# A minibinder at the surface of NusG

The target is the transcription termination/antitermination protein NusG from Verrucomicrobiota.

Target sequence: MELSDKPAWYVIHTRPKCEHVAAGLMLALGGVETYCPRIKFQRSTKRGKVWFIEALFPSYFFARFTPAQSIRAVKHSQNVIRIVDFGGRLTPVPDRVIELIRSEMDGQVVKEIHAGLKVGDTVELTEGPMRGLKGIVNSIHSGDERVKVLMEFLGRESLVEVKASQILTEHTPRQALNEGRT

Starting binder: MSKKEKAKKILESAEKLKGPFSPFSEMMKNSLEAREDPDSESFDEYLKIMGRFLKVLRDLDKEEQ

All structures and all effects of sequence changes described here are computed predictions, not measurements.

## The hydrophobic face and its margins

Trial 1 makes the substitutions E26D+M28R+M50Q+L60F in the binder. Glu26 hydrogen-bonds to target Tyr60 and pairs with target Arg82, while Met50 rests on target Leu56 and Phe57. Met28 only grazes target Phe57, as Leu60 does target Arg96 and Val97. The variant comes out far behind in the prediction, so the starting sequence remains the working design. No reliable binding mode emerges. Polar side chains beside target Phe57 may be responsible, although no single substitution can be blamed.

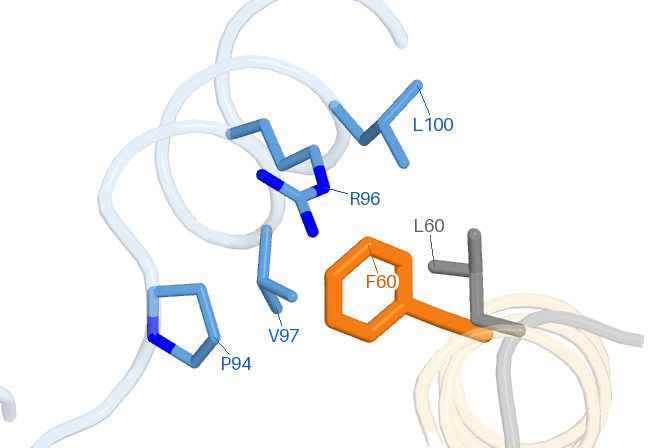
The L60F site with target Pro94, Arg96, Val97 and Leu100, showing the old side chain in gray, the new one in orange and the target residues in blue. Only one of the repeated predictions is pictured each time, with dashes for its possible hydrogen bonds; the text goes by what most predictions agree on, which may be fewer bonds.

Trial 2 is M27K+S31A+E41L+E63D. Binder Met27 lies among target Val11, Phe57, Tyr60 and Phe62, and Ser31 touches the same Phe57. Binder Glu41 forms salt bridges with target Lys49 and Lys118, and Glu63 forms one with target Arg96. The set is predicted to be strongly deleterious, and the binder can no longer be placed with confidence. Burying a lysine among aromatic rings is a plausible cause, as is removing the charge at position 41.

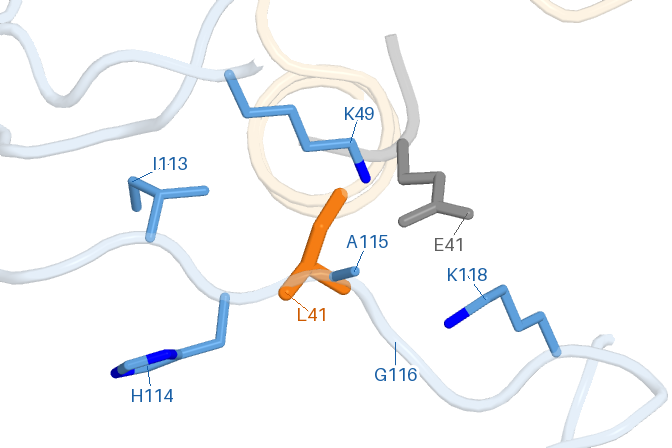
E41L, with the variant laid onto the earlier design's pose, near target Lys49, Ala115 and Lys118.

In trial 3, P20L replaces a binder loop proline that lies against target Pro94. The substitution is predicted to be neutral and is not kept. Leu20 meets target Thr91 and Pro92 instead, while binder Phe21 loses target Val97 and binder Phe24 loses target Phe62. The gains and losses seem to cancel.

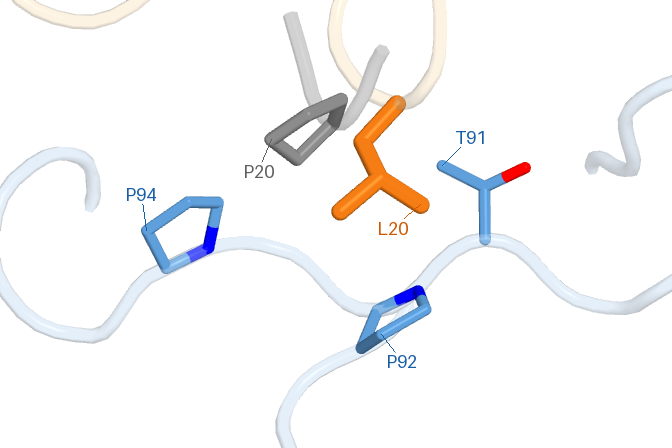
P20L beside target Thr91, Pro92 and Pro94.

Trial 4 combines G19K+S31F+R35A+S42V. Binder Gly19 brushes target Thr91, Ser31 sits against target Phe57, and Ser42 hydrogen-bonds to the backbone of target Gln42. Binder Arg35 does more: it lies along the target's Ile39 and Pro58, pairs with its Glu54 and hydrogen-bonds to its backbone at Ala55 and Leu56. In the prediction this variant falls far behind, with no dependable pose. Alanine can make none of the arginine's side-chain hydrogen bonds, and a ring may not fit at position 31, but these effects cannot be separated.

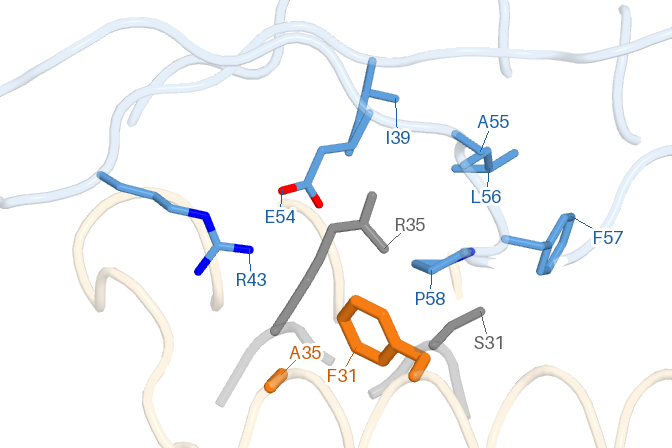
R35A and S31F, with the variant laid onto the earlier design's pose, near target Ile39, Glu54, Phe57 and Pro58.

Trial 5, E26D+F53R+L57F+L60V, falls mostly on the binder's third helix. There Phe53 nestles among target Phe57, Val97, Leu100 and Ile101, Leu57 touches target Val97, and Leu60 skims target Arg96 and Val97. Binder Glu26 is the partner of target Tyr60 and Arg82. The predicted effect is severely deleterious. The complex is too uncertain for new contacts to be read, but a charged arginine in the wholly nonpolar site of Phe53 is the leading suspect.

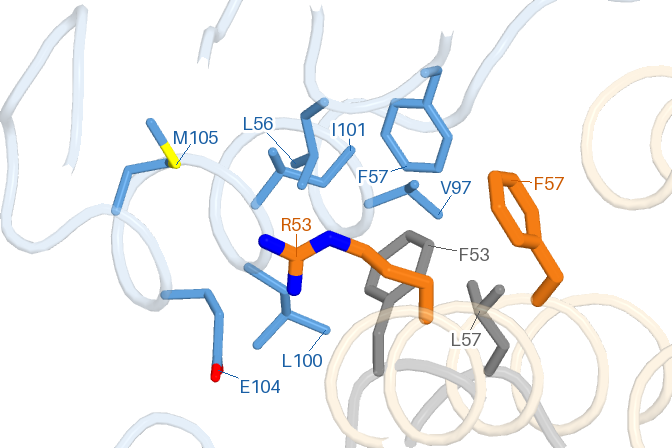
F53R and L57F with target Phe57, Val97, Leu100 and Ile101.

Trial 6 applies P23Q+M27W to the binder's second helix. Pro23 contacts target Val84 and Thr91, and Met27 fills the site formed by target Val11, Phe57, Tyr60 and Phe62. The pair comes out far behind the working design, and the prediction settles on no trustworthy arrangement. A rigid indole may be too large for a site that accepts flexible methionine, though the polar glutamine could also contribute.

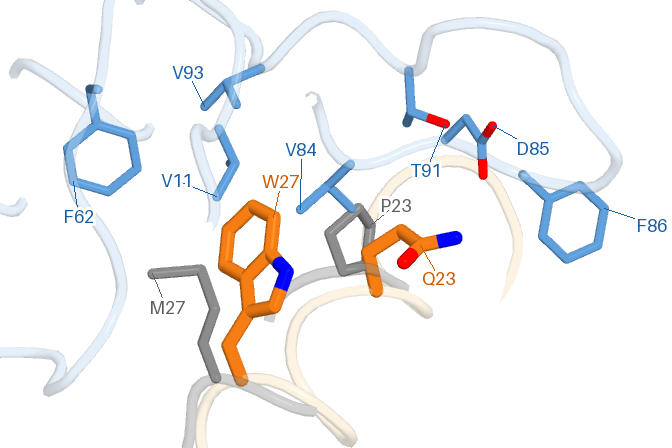
M27W and P23Q near target Val11, Phe62, Val84 and Thr91.

## Along the binder's second helix

Trial 7, S31L+S42E, replaces two binder serines, the first touching target Phe57 and the second bonded to the backbone of target Gln42. The combination is predicted to be deleterious. Leu31 contacts target Pro58 instead of Phe57, and Glu42 trades the hydrogen bond for packing against target Phe41 and Ile113. Binder Arg35 comes away from target Ile39 and Pro58, and binder Pro23 from target Thr91, which suggests that the larger side chains disturb the fit elsewhere.

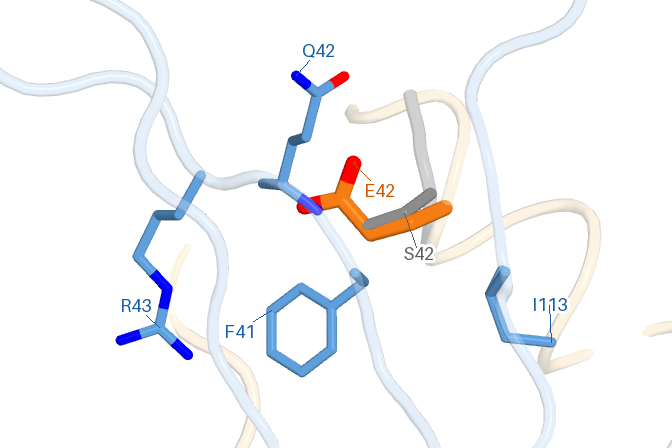
S42E beside target Phe41, Gln42, Arg43 and Ile113.

Trial 8 makes S31D alone, changing the serine that lies on target Phe57. The prediction puts it far behind. Asp31 touches target Phe57 and Pro58, but the binder shifts. Although some contacts form elsewhere, binder Phe24 loses target Phe62 and Val97, and binder Pro23 loses target Val84. A carboxylate pressed against nonpolar side chains probably pays heavily for shedding its water. Taken with trial 7, this points to a position suited to a small, uncharged residue.

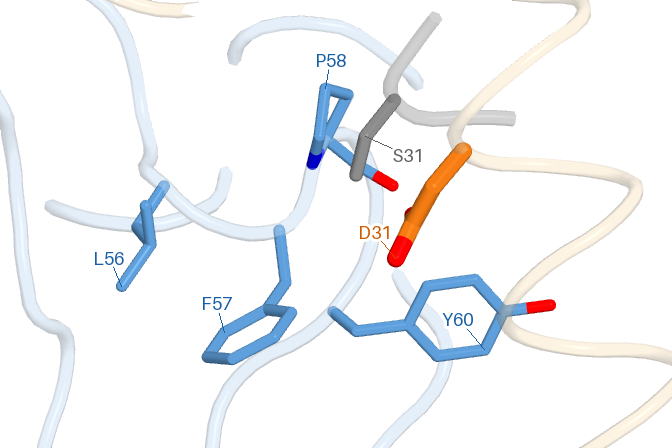
S31D with target Leu56, Phe57, Pro58 and Tyr60.

Trial 9 is F24M+M27Q+A34P+E45Y. Binder Phe24 contacts target Phe62, Val93 and Val97, and Met27 occupies the neighboring aromatic site. Binder Ala34 touches target Pro58, and Glu45 runs along target Ile113, Ala115 and Gly116. These substitutions are predicted to be highly deleterious and leave the binder without a well-defined position. Proline may distort the helix, and glutamine brings an amide into hydrophobic surroundings, but neither effect is isolated.

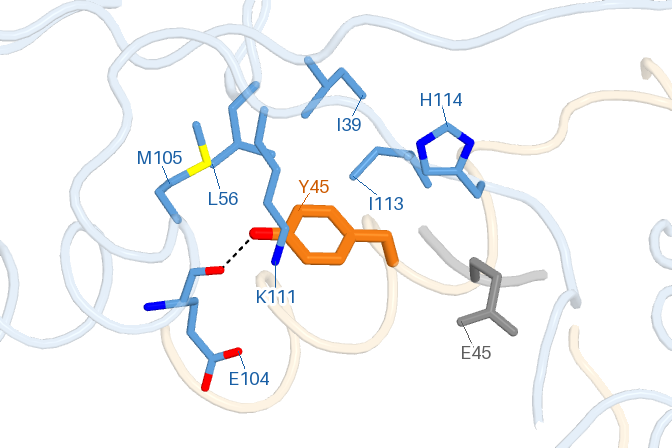
E45Y near target Ile39, Lys111, Ile113 and His114.

Trial 10 introduces S22G+F24L. Binder Ser22 makes only glancing contact with target Phe86, whereas Phe24 is seated on target Phe62, Val93 and Val97. The pair comes out ahead in the prediction and becomes part of the working design. Leu24 keeps both target valines and gives up Phe62. Gly22 still just reaches target Phe86, against which binder Pro23 now packs. Smaller side chains may let this end of the helix settle more comfortably, though the credit cannot be divided between them.

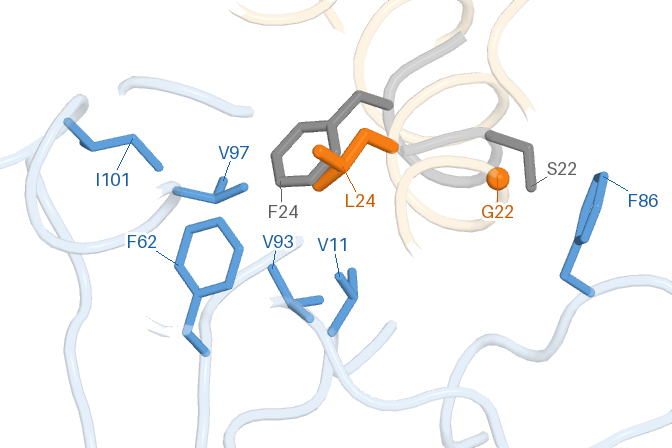
F24L and S22G with target Phe62, Phe86, Val93 and Val97.

## The target strand at Glu54

Trial 11, R35H+K48Y, changes two basic residues of the binder. In the working design, Arg35 lies on the target's Ile39, Phe41 and Pro58, pairs with its Glu54 and bonds to its Ala55 backbone, close to the like charge of target Arg43. Lys48 pairs with target Asp144. A large deleterious effect is predicted. His35 scarcely reaches target Glu54, Tyr48 finds no steady partner, and the binder moves, with its Pro20 leaving target Pro94. The loss of two salt bridges plausibly loosens its registration on the target.

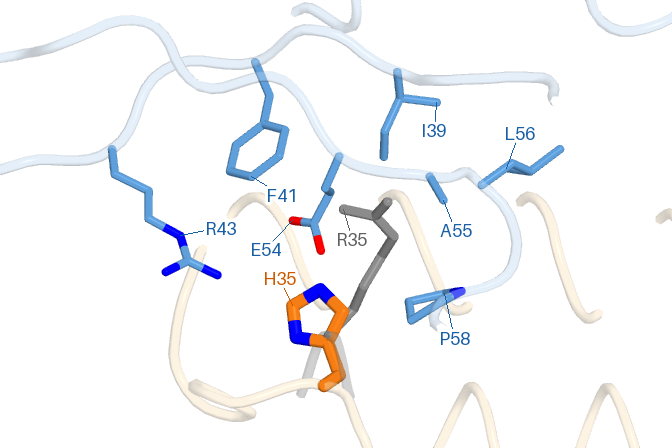
R35H near target Ile39, Phe41, Glu54 and Pro58.

Trial 12 is E26F+R35K+Y46F+I49V. Binder Glu26 engages target Tyr60, Arg82 and Val84, and Arg35 holds the strand at target Glu54. Binder Tyr46 touches target Ile39 and hydrogen-bonds to the backbone of target Leu56, while Ile49 contacts target Glu104 and Ile113. This variant comes out behind in the prediction.

In a shifted pose, Lys35 retains the salt bridge and bonds to the target backbone. Phe46 lies on target Leu56 and Phe57, Val49 meets target Leu56 and Glu104, and Phe26 has no lasting contact. Since lysine preserves much of the arginine's role, the polar interactions lost at binder positions 26 and 46 may account for the setback.

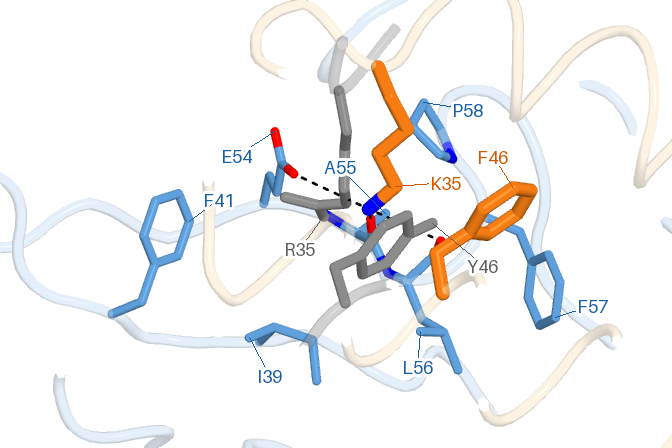
R35K and Y46F with target Glu54, Ala55, Leu56, Phe57 and Pro58.

Trial 13, R35Y, changes only the arginine that grips target Glu54 and the adjacent backbone. It is predicted to be strongly deleterious. Tyr35 touches just target Phe41, and binder Leu24 loses target Val93. Aromatic packing appears to be a poor replacement for a long cationic side chain that satisfies a carboxylate and a backbone carbonyl at once.

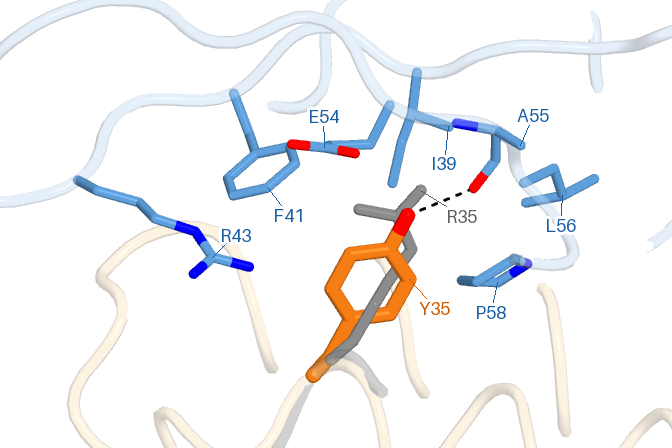
R35Y beside target Phe41, Arg43, Glu54 and Ala55.

## The binder's third helix and the flanking loops

Trial 14 makes L60W near the end of the binder's third helix, where Leu60 now rests against target Arg96. The substitution is predicted to be beneficial and is carried forward. Trp60 spans Arg96, Val97 and Leu100 of the target helix, although binder Leu57 loses target Leu100 and binder Arg35 loses target Phe41. The broad indole probably covers surface that leucine cannot reach. Phenylalanine and valine appear at this position only among other substitutions, in trials 1 and 5, so they say little about its preferences.

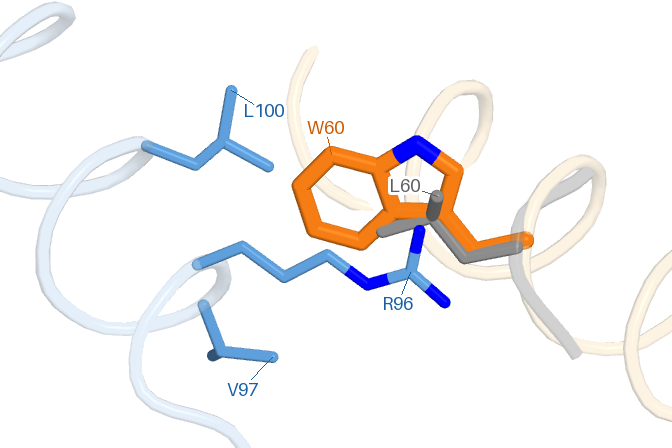
L60W with target Arg96, Val97 and Leu100.

Trial 15 is P20W+E64D. Binder Pro20 lies on target Pro94, and Glu64 forms a salt bridge with target Arg96. The prediction leaves the variant far behind. Asp64 keeps the salt bridge, whereas Trp20 only brushes target Thr91 and Pro92. Losing the contact with target Pro94 is not a sufficient explanation, because the neutral P20L loses it too. Tryptophan may sit poorly in the loop, but the contacts do not account for so large a drop.

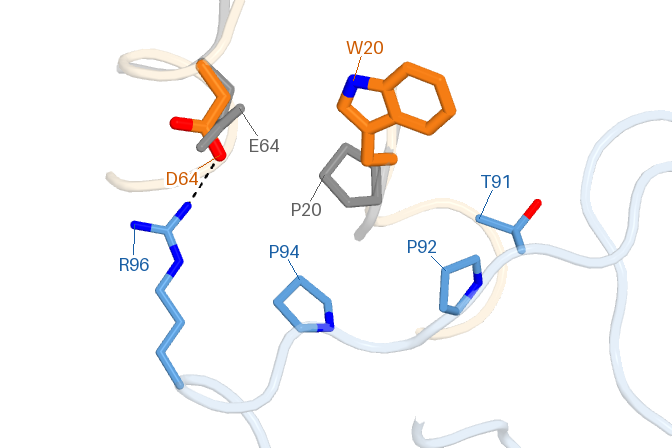
P20W and E64D near target Thr91, Pro92, Pro94 and Arg96.

In trial 16, D39E lengthens a binder loop residue that has no persistent contact with the target. It comes out level in the prediction, and the working design keeps Asp39. Glu39 is equally unengaged, and binder Pro23 loses target Val84 at no apparent cost. Little change is expected when an unengaged side chain keeps its charge.

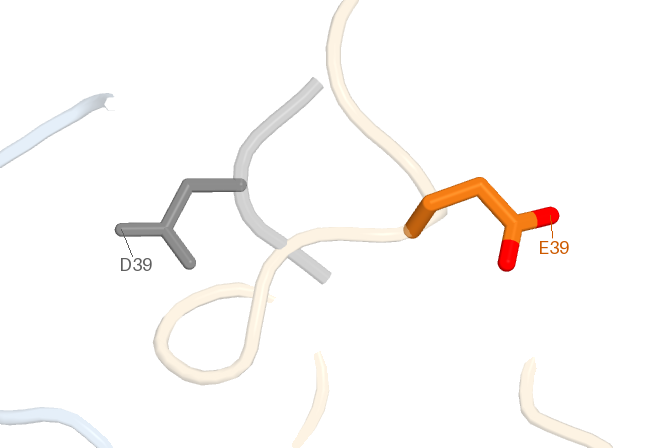
D39E, with the old binder laid onto the new pose and no target residue close enough to be drawn.

Trial 17 combines M28F+P38L+S40P+F53L. In the working design, Met28, Pro38 and Ser40 have no steady partners on the target, while Phe53 sits among target Phe57, Val97, Leu100 and Ile101. The set comes out ahead in the prediction, and all four substitutions are kept.

Phe28 now reaches target Phe57, Leu38 lies on target Phe41, and Pro40 stays clear of the target. Leu53 retains target Phe57, Leu100 and Ile101 and exchanges Val97 for Glu104. Binder Asp39 gains a hydrogen bond to target Ser44, while binder Met27 loses target Val11. Recruiting two idle positions to cover target rings is a likely source of the gain, and proline may steady the start of the third helix, but no substitution is tested alone.

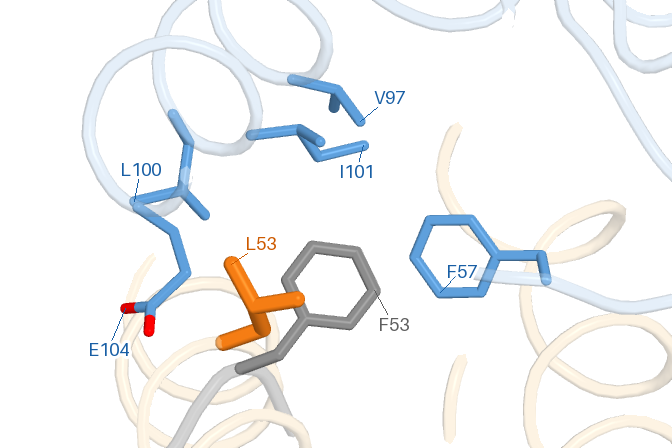
F53L among target Phe57, Val97, Leu100, Ile101 and Glu104.

## The interface as a whole

The best design is that of trial 17, which carries S22G+F24L+M28F+P38L+S40P+F53L+L60W. It comes out far ahead of the starting binder in the prediction, and its interface is modelled with confidence.

Final binder: MSKKEKAKKILESAEKLKGPFGPLSEMFKNSLEAREDLDPESFDEYLKIMGRLLKVLRDWDKEEQ

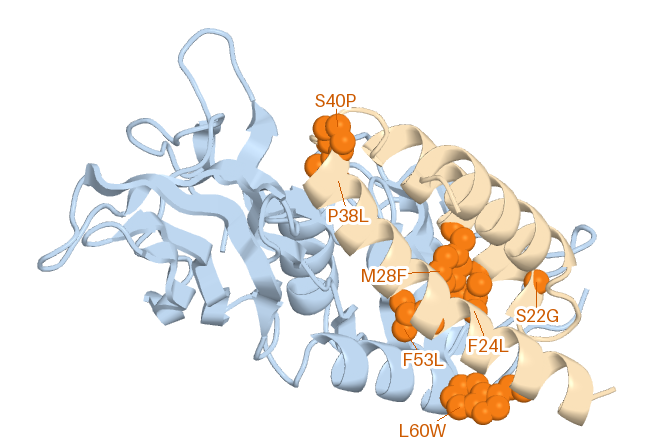
The whole final complex, with the target in pale blue, the binder in pale orange and the side chains that differ from the start as orange spheres.

The predictions favor a nonpolar binder face over target Phe57 and the nearby Val93, Val97, Leu100 and Ile101. Binder Leu24, Met27, Phe28, Met50 and Leu53 supply it. Greater bulk is not always preferred in this center, since leucine replaces phenylalanine in two favorable combinations. The clearest gain from size comes at the margin, where binder Trp60 lies across the target helix, and binder Leu38 may help similarly at target Phe41.

Around this face, the predictions favor a long, positively charged side chain at binder position 35, able to reach target Glu54 and the adjacent backbone, and a small, uncharged one at position 31. With less direct support, they also favor keeping the polar interactions of binder Glu26 and Tyr46. Binder loop positions 20 and 39 tolerate leucine and glutamate, respectively.

The clearest things to avoid in the binder are an acid at position 31 and an aromatic ring in place of Arg35. On the evidence of combined substitutions only, the predictions also disfavor charged or polar residues at positions 27, 28, 50 and 53, tryptophan at 20 or 27, and proline within the second helix at 34.